Client: The target is an HTH OST-type domain-containing protein from Pseudomonadota.

Target sequence: MTRKDAIHKLLDDAAMELLGFIKDCESKFKDRDRWVPAAEIKDSLDLNFVAVPRSGKQYGPKGWVFATLARMLEDKSLVEYKKTGSRAFYRSAHK

Starting binder: SIFKSPDKHSPEEIRELVKILLPLMAPVAEAPDFKPDPARAAAQMAEYTARFRALAERRLAGVGDARLRRALVDDLTDVFADLLKLQFPRPGQ

Predicted structure:
């Protein structure tokens, strides 16, 4: 296994943990068809703990790590995504 | 340096590389001018990947073995490029 493949495997494993967390959150949102707010996920997992540049400013909004992992799951058809107004929501793919 | 060989790695080394990779993605992906557009994907991939490579080269400048440093930068940049594709809409979406 190459270094590149090993890094991707680690990221894939992290994405699968994110999926498990989303599934765990769904019971809290049964009344809303299991749609879990992205804010709930990001806040609960503290995915914005990445170091701020030495300049002391972040460019753009936090959440790049979460967005990457969530898109990996969406591309594998493991989660569904929707946006209502400015708010994003995720749920595990139903079956 | 925890990194030992251009051609081999350990699980500890991989975890360390991810700790390097993720913070370096933020200056590129969260920049105000980061605006993925499918119509310009090839040019944007080249530009955004070049920005990442420059950051990775600076971050790994302390790795004294030039072959090892180049291999690490190449591998991180390749992973970044693969992840960057996820910021473009898929065709037909």
């Amino acid at each position: 296994m190459t270094r590149k493949d090993a890094i991707h495997k680690l990221l894939d494993d992290a994405a699968m943990e994110l999926l498990g967390f989303i599934k765990d959150c769904e019971s809290k949102f049964k009344d809303r068809d299991r749609w879990v707010p992205a804010a709930e996920i990001k806040d609960s997992l503290d995915l914005n703990f990445v170091a701020v540049p030495r300049s002391g400013k972040q460019y753009g909004p936090k959440g790049w790590v979460f967005a990457t992992l969530a898109r990996m799951l969406e591309d594998k058809s493991l989660v569904e995504y929707k946006k209502t107004g400015s708010r994003a929501f995720y749920r595990s793919a139903h079956k | 340096s925890i990194f030992k060989s251009p051609d081999k790695h350990s699980p500890e080394e991989i975890r360390e590389l991810v700790k390097i990779l993720l913070p370096l993605m933020a200056p590129v992906a969260e920049a105000p001018d980061f605006k993925p557009d499918p119509a310009r994907a090839a040019a944007q991939m080249a530009e955004y990947t070049a920005r990442f490579r420059a950051l990775a080269e600076r971050r790994l400048a302390g790795v004294g073995d030039a072959r090892l440093r180049r291999a690490l930068v190449d591998d991180l940049t390749d992973v970044f490029a693969d992840l960057l594709k996820l910021q473009f809409p898929r065709p037909g979406q």

Consultant: Every structure and binding outcome here comes from computational prediction rather than measurement.

Client: The first candidate carries L17Y in the binder's helix 1. How does it fare?

Consultant: It is a poorer predicted binder than the start, which stays the parent, meaning the best design so far. L17 rests against target R3 and I7. Tyrosine may be too bulky or polar there, but the candidate cannot be placed reliably on the target, so its contacts are unknown.

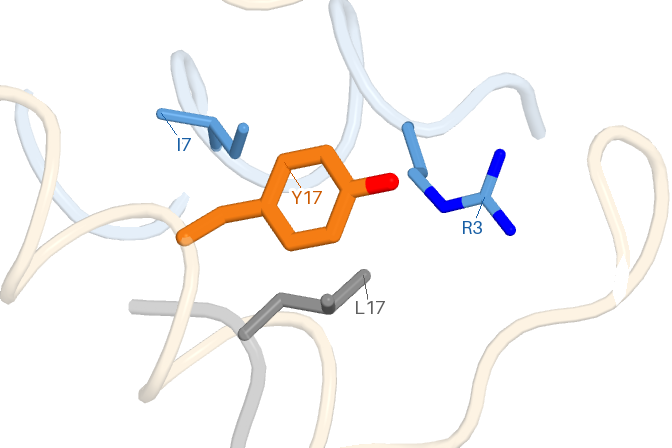
L17Y beside target R3 and I7, with the old side chain gray, the new one orange and target residues blue. Only one of the repeated predictions is pictured each time, with dashes for its possible hydrogen bonds; the text counts only contacts that most of the models share.

Client: What about E30Q with L72Q?

Consultant: The pair is predicted to be deleterious and is dropped. In the parent, E30 lies against target G60 and W64, and L72 in helix 3 against target R3. The glutamines remove a charge and a hydrophobic side chain, but without a dependable model of the complex, neither loss can be singled out.

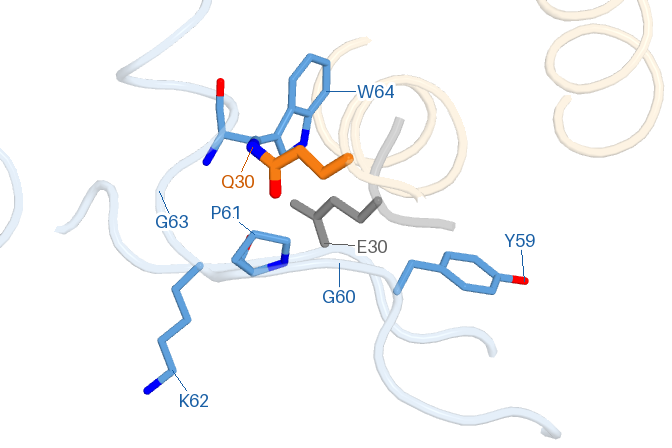
E30Q beside the target stretch from Y59 to W64.

Client: And H9L with L86R?

Consultant: This candidate is a poorer predicted binder, so the parent stands. Binder H9, in a loop, hydrogen-bonds to the backbone of target M1, which a leucine side chain cannot do. Binder L86, in helix 3, touches target R71 and M72, so arginine might meet charge repulsion. The new arrangement is too uncertain to confirm either idea.

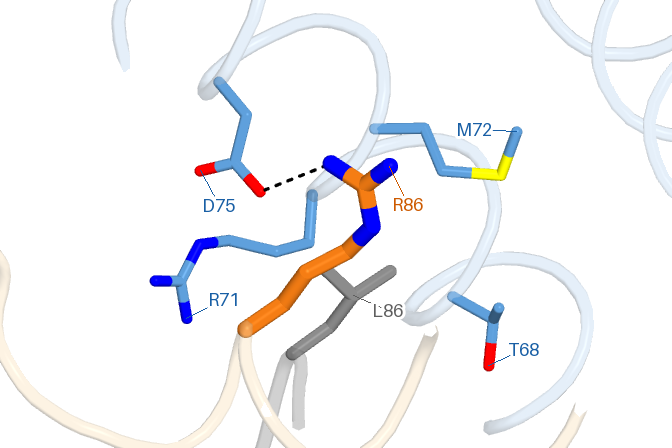
L86R among target T68, R71, M72 and D75.

Client: How does L22H with L86K compare?

Consultant: It is predicted to be strongly deleterious and is discarded. Binder L22, in helix 1, only grazes target L11 and V65, while lysine at 86 would bring positive charge toward target R71. Both substitutions sacrifice hydrophobic surface, but no trustworthy placement emerges to show which matters more.

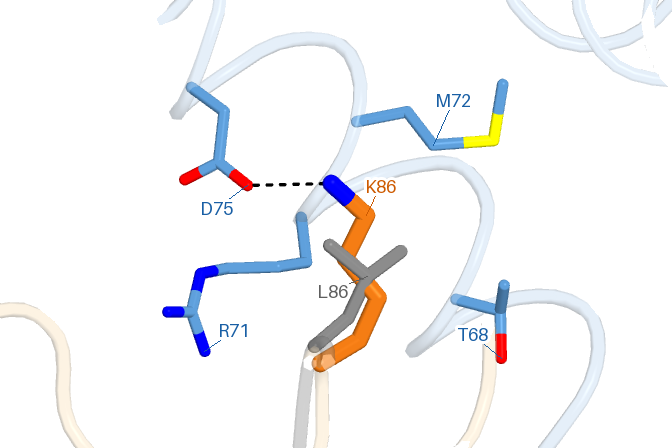
L86K among target T68, R71, M72 and D75.

Client: What do A29F and L86Y do together?

Consultant: They give a far better predicted binder, which becomes the parent. F29, in helix 1, meets target W64 as alanine did, now with an aromatic ring. Y86 keeps leucine's contacts with target R71 and M72, including the backbone hydrogen bond to R71. It also reaches target T68 and hydrogen-bonds to target D75, so tyrosine seems suited to this partly polar patch.

Elsewhere, binder L22 gains contact with target Y59, and binder E30 and Q87 gain hydrogen bonds to target W64 and T68, respectively. Binder R90 loses its salt bridge to target D75. The credit belongs to the pair, since neither substitution appears alone.

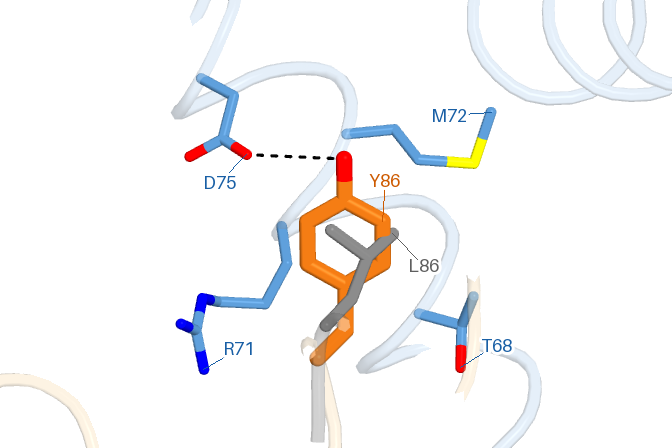
L86Y among target T68, R71, M72 and D75.

Client: On that parent, what about K8R with E30V?

Consultant: They are predicted to be neutral and are not kept. Binder loop position 8 bonds to target R3 through its backbone, which arginine does too. V30 trades contacts with target G60 and P61 and the W64 hydrogen bond for contact with target K62. That bond appears dispensable, at least in this combination.

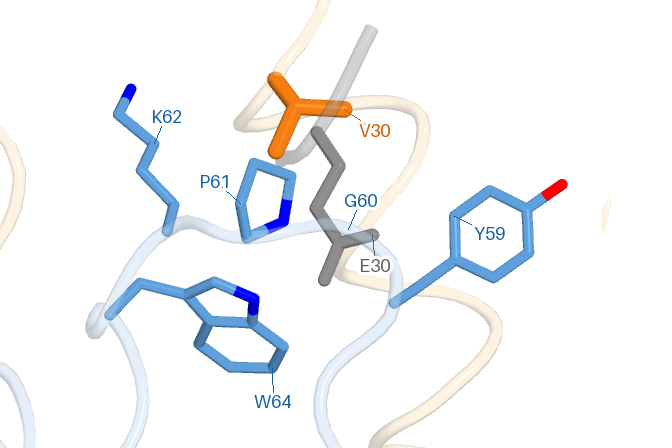
E30V near target Y59, G60, P61, K62 and W64.

Client: And R90A, in the binder's last loop?

Consultant: That makes a poorer predicted binder, so R90 stays. Although close to the positive target R71, this arginine forms a salt bridge with target E74, leans on target Y81 and hydrogen-bonds to target Y90. Alanine merely brushes R71. The lost interactions presumably outweigh any relief from repulsion.

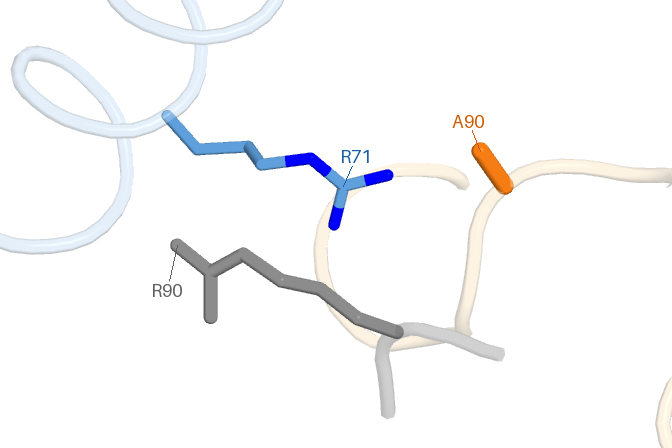
R90A near target R71, with the old binder laid onto the new pose.

Client: What happens with V18W in helix 1?

Consultant: The candidate is a far poorer predicted binder and is set aside. Valine sits against target L10, whereas tryptophan meets target I7 and L11 instead. Farther away, binder R90 loses target Y81 and Y90, and binder L22 loses target Y59. The large ring may shift how the whole binder sits.

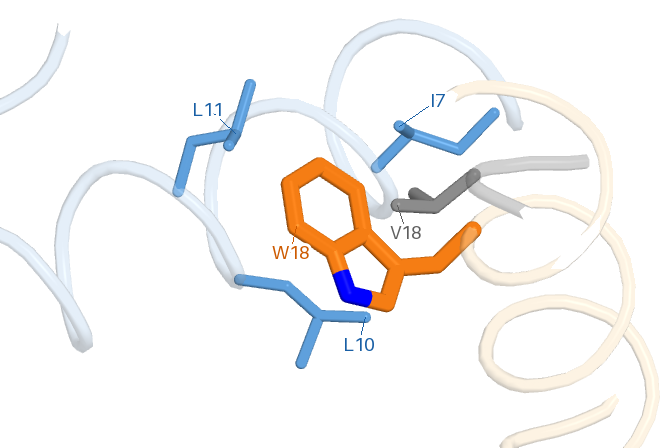
V18W beside target I7, L10 and L11.

Client: And P23D, in the same helix?

Consultant: It is predicted to be beneficial, and joins A29F and L86Y in the new parent. Proline simply rests against Y59 in a target loop, while aspartate hydrogen-bonds to it through both backbone and side chain. Binder V18 also gains contact with target I7. The polar bonds plausibly anchor the loop, though removing a proline from a helix may help too.

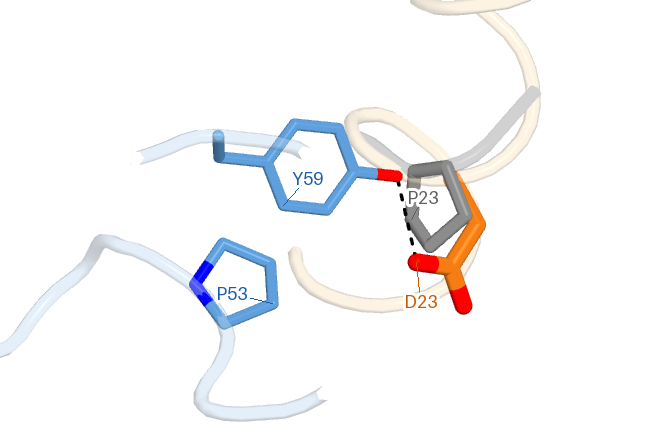
P23D near target P53 and Y59.

Client: What does F29Y do?

Consultant: The prediction is neutral, and the parent keeps F29. Either ring lies against target W64, and the added hydroxyl finds no hydrogen-bond partner on the target. Binder A26 and L83 lose contact with target Y59 and T68, respectively, at no evident cost.

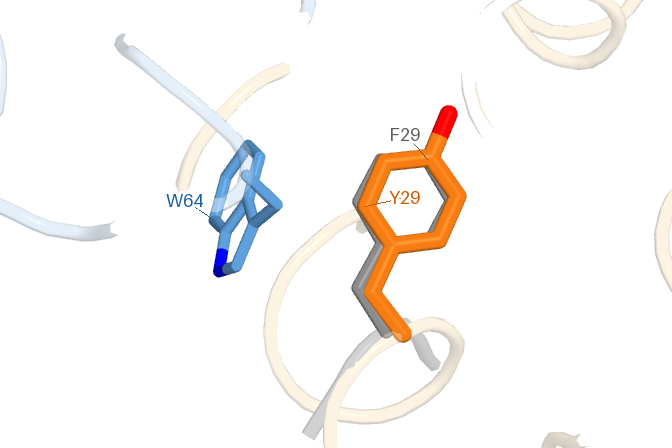
F29Y beside target W64.

Client: How about L21F with L83H?

Consultant: Together they are predicted to be strongly deleterious, so both leucines stay. Binder F21, in helix 1, presses on target L11, which leucine hardly reached. Binder H83, in helix 3, leaves target T68 for L11 and M72. Meanwhile, binder D23 loses its bonds to target Y59. Crowding around L11, or a polar histidine among hydrophobic neighbours, could be responsible, but the effects cannot be separated.

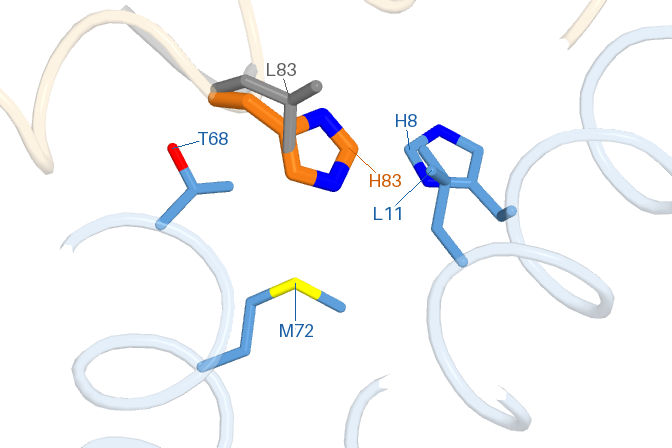
L83H among target H8, L11, T68 and M72.

Client: What about D78R, a charge reversal in helix 3?

Consultant: It comes out neutral in the prediction, leaving the parent unchanged. Both side chains touch target K4. The parent's aspartate makes no salt bridge with that lysine, which may explain why its charge matters little. Binder D23's backbone bond to target Y59 disappears without a clear penalty.

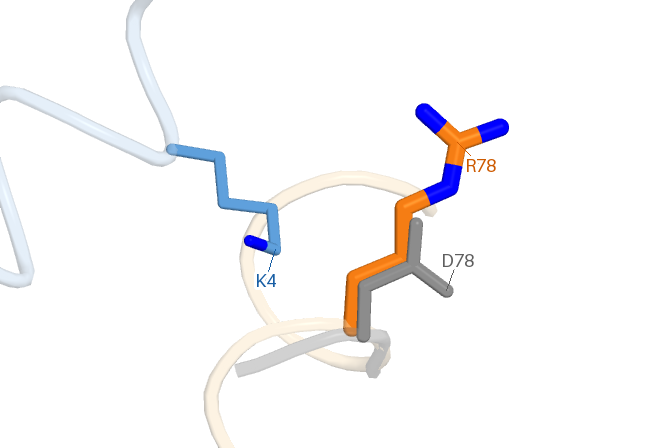
D78R beside target K4.

Client: And L22F?

Consultant: This is an equivalent predicted binder and is not carried forward. Phenylalanine keeps contact with target W64 and reaches target L11 and V65, but binder positions 22, 23 and 26 give up interactions with target Y59. New hydrophobic packing may offset the looser hold on that loop.

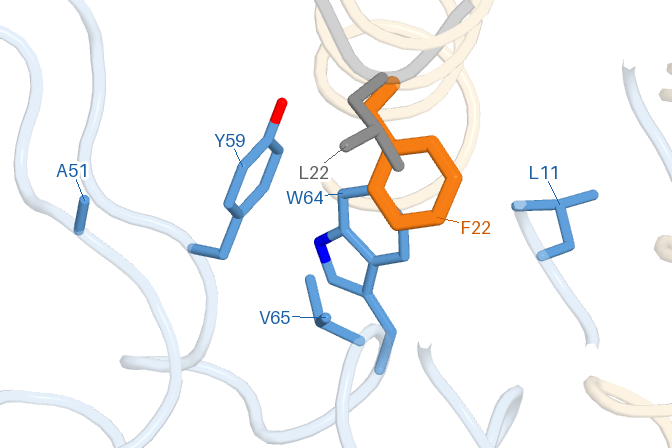
L22F among target L11, A51, Y59, W64 and V65.

Client: How does E30F fare?

Consultant: It is predicted to be deleterious, so E30 remains. The ring spreads over target Y59, G60, P61 and W64, but the W64 hydrogen bond goes, as do binder D23's bonds to Y59. Each loss also occurs in a neutral candidate, so neither is a sufficient explanation. Their combination, or the ring's bulk against the loop, may be the cause.

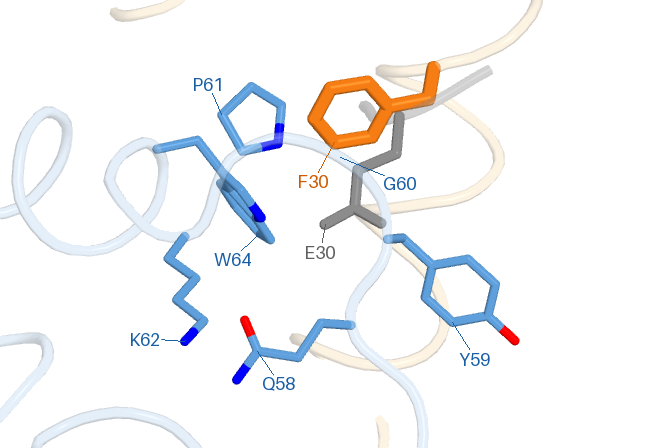
E30F beside target Q58 through K62 and W64.

Client: What about D82W in helix 3?

Consultant: The result is a far poorer predicted binder, and the parent holds. Aspartate forms a salt bridge with target K4 and a hydrogen bond with target H8. Tryptophan touches target H8 and M72 but makes neither bond. Binder D78 picks up a salt bridge to K4 without rescuing the candidate, suggesting that a small acidic group is valuable specifically at 82.

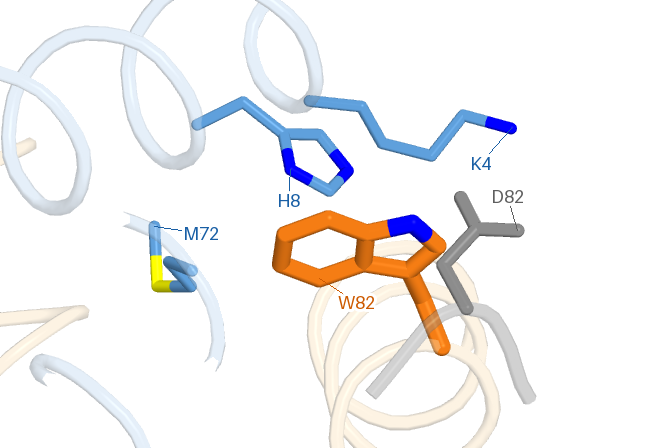
D82W among target K4, H8 and M72.

Client: And P6L with Y86R?

Consultant: That pair is predicted to be strongly deleterious and is not adopted. Binder loop position 6 retains its backbone bond to target R3. R86 forms a salt bridge with target D75 but loses target T68, while binder K8 and D23 lose backbone bonds to target R3 and Y59. A salt bridge may not replace the ring's packing. Every candidate with a positive residue at 86 fares worse, though each carries another substitution.

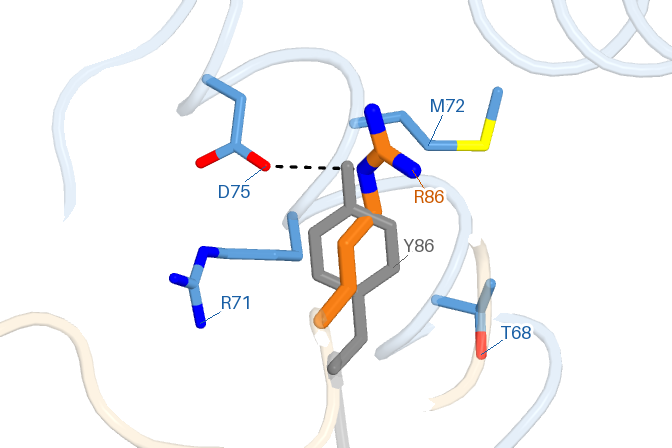
Y86R among target T68, R71, M72 and D75.

Client: Which design is best overall?

Consultant: The parent carrying P23D, A29F and L86Y is a far better predicted binder than the start, with a confidently modelled interface. Its sequence is: SIFKSPDKHSPEEIRELVKILLDLMAPVFEAPDFKPDPARAAAQMAEYTARFRALAERRLAGVGDARLRRALVDDLTDVFADLLKYQFPRPGQ

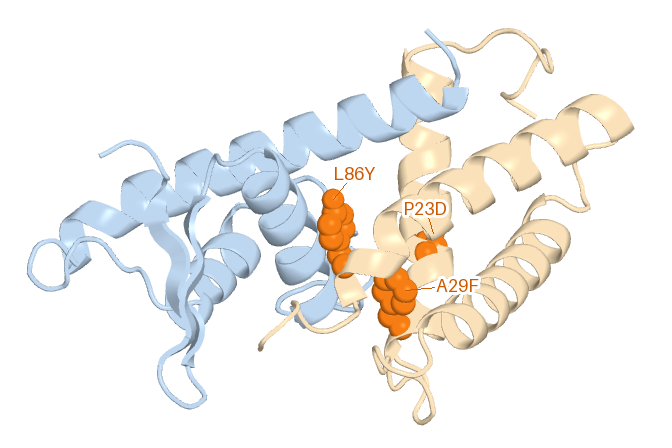
The final complex, with the target pale blue, the binder pale orange and the P23D, A29F and L86Y side chains as orange spheres.

Client: So what does this target want from a binder?

Consultant: The predictions favor an aromatic ring at binder 29 against target W64, together with tyrosine at 86 against target T68, R71, M72 and D75. Single substitutions support aspartate at 23 for target Y59, aspartate at 82 for target K4 and H8, and arginine at 90 for target E74 and Y90.

Along the target's first helix, the models place aliphatic binder I14, L17, V18 and V79 around target I7 and L10. Target R3 is held by the backbone of the binder's opening loop and by binder D75. Binder positions 8, 22 and 78 accept some change.

The predictions argue against large aromatics at binder 17, 18, 30 and 82 and, less certainly, against positive charge at 86 or the L21F and L83H pair. A bigger side chain can gain local contacts while costing others across the interface.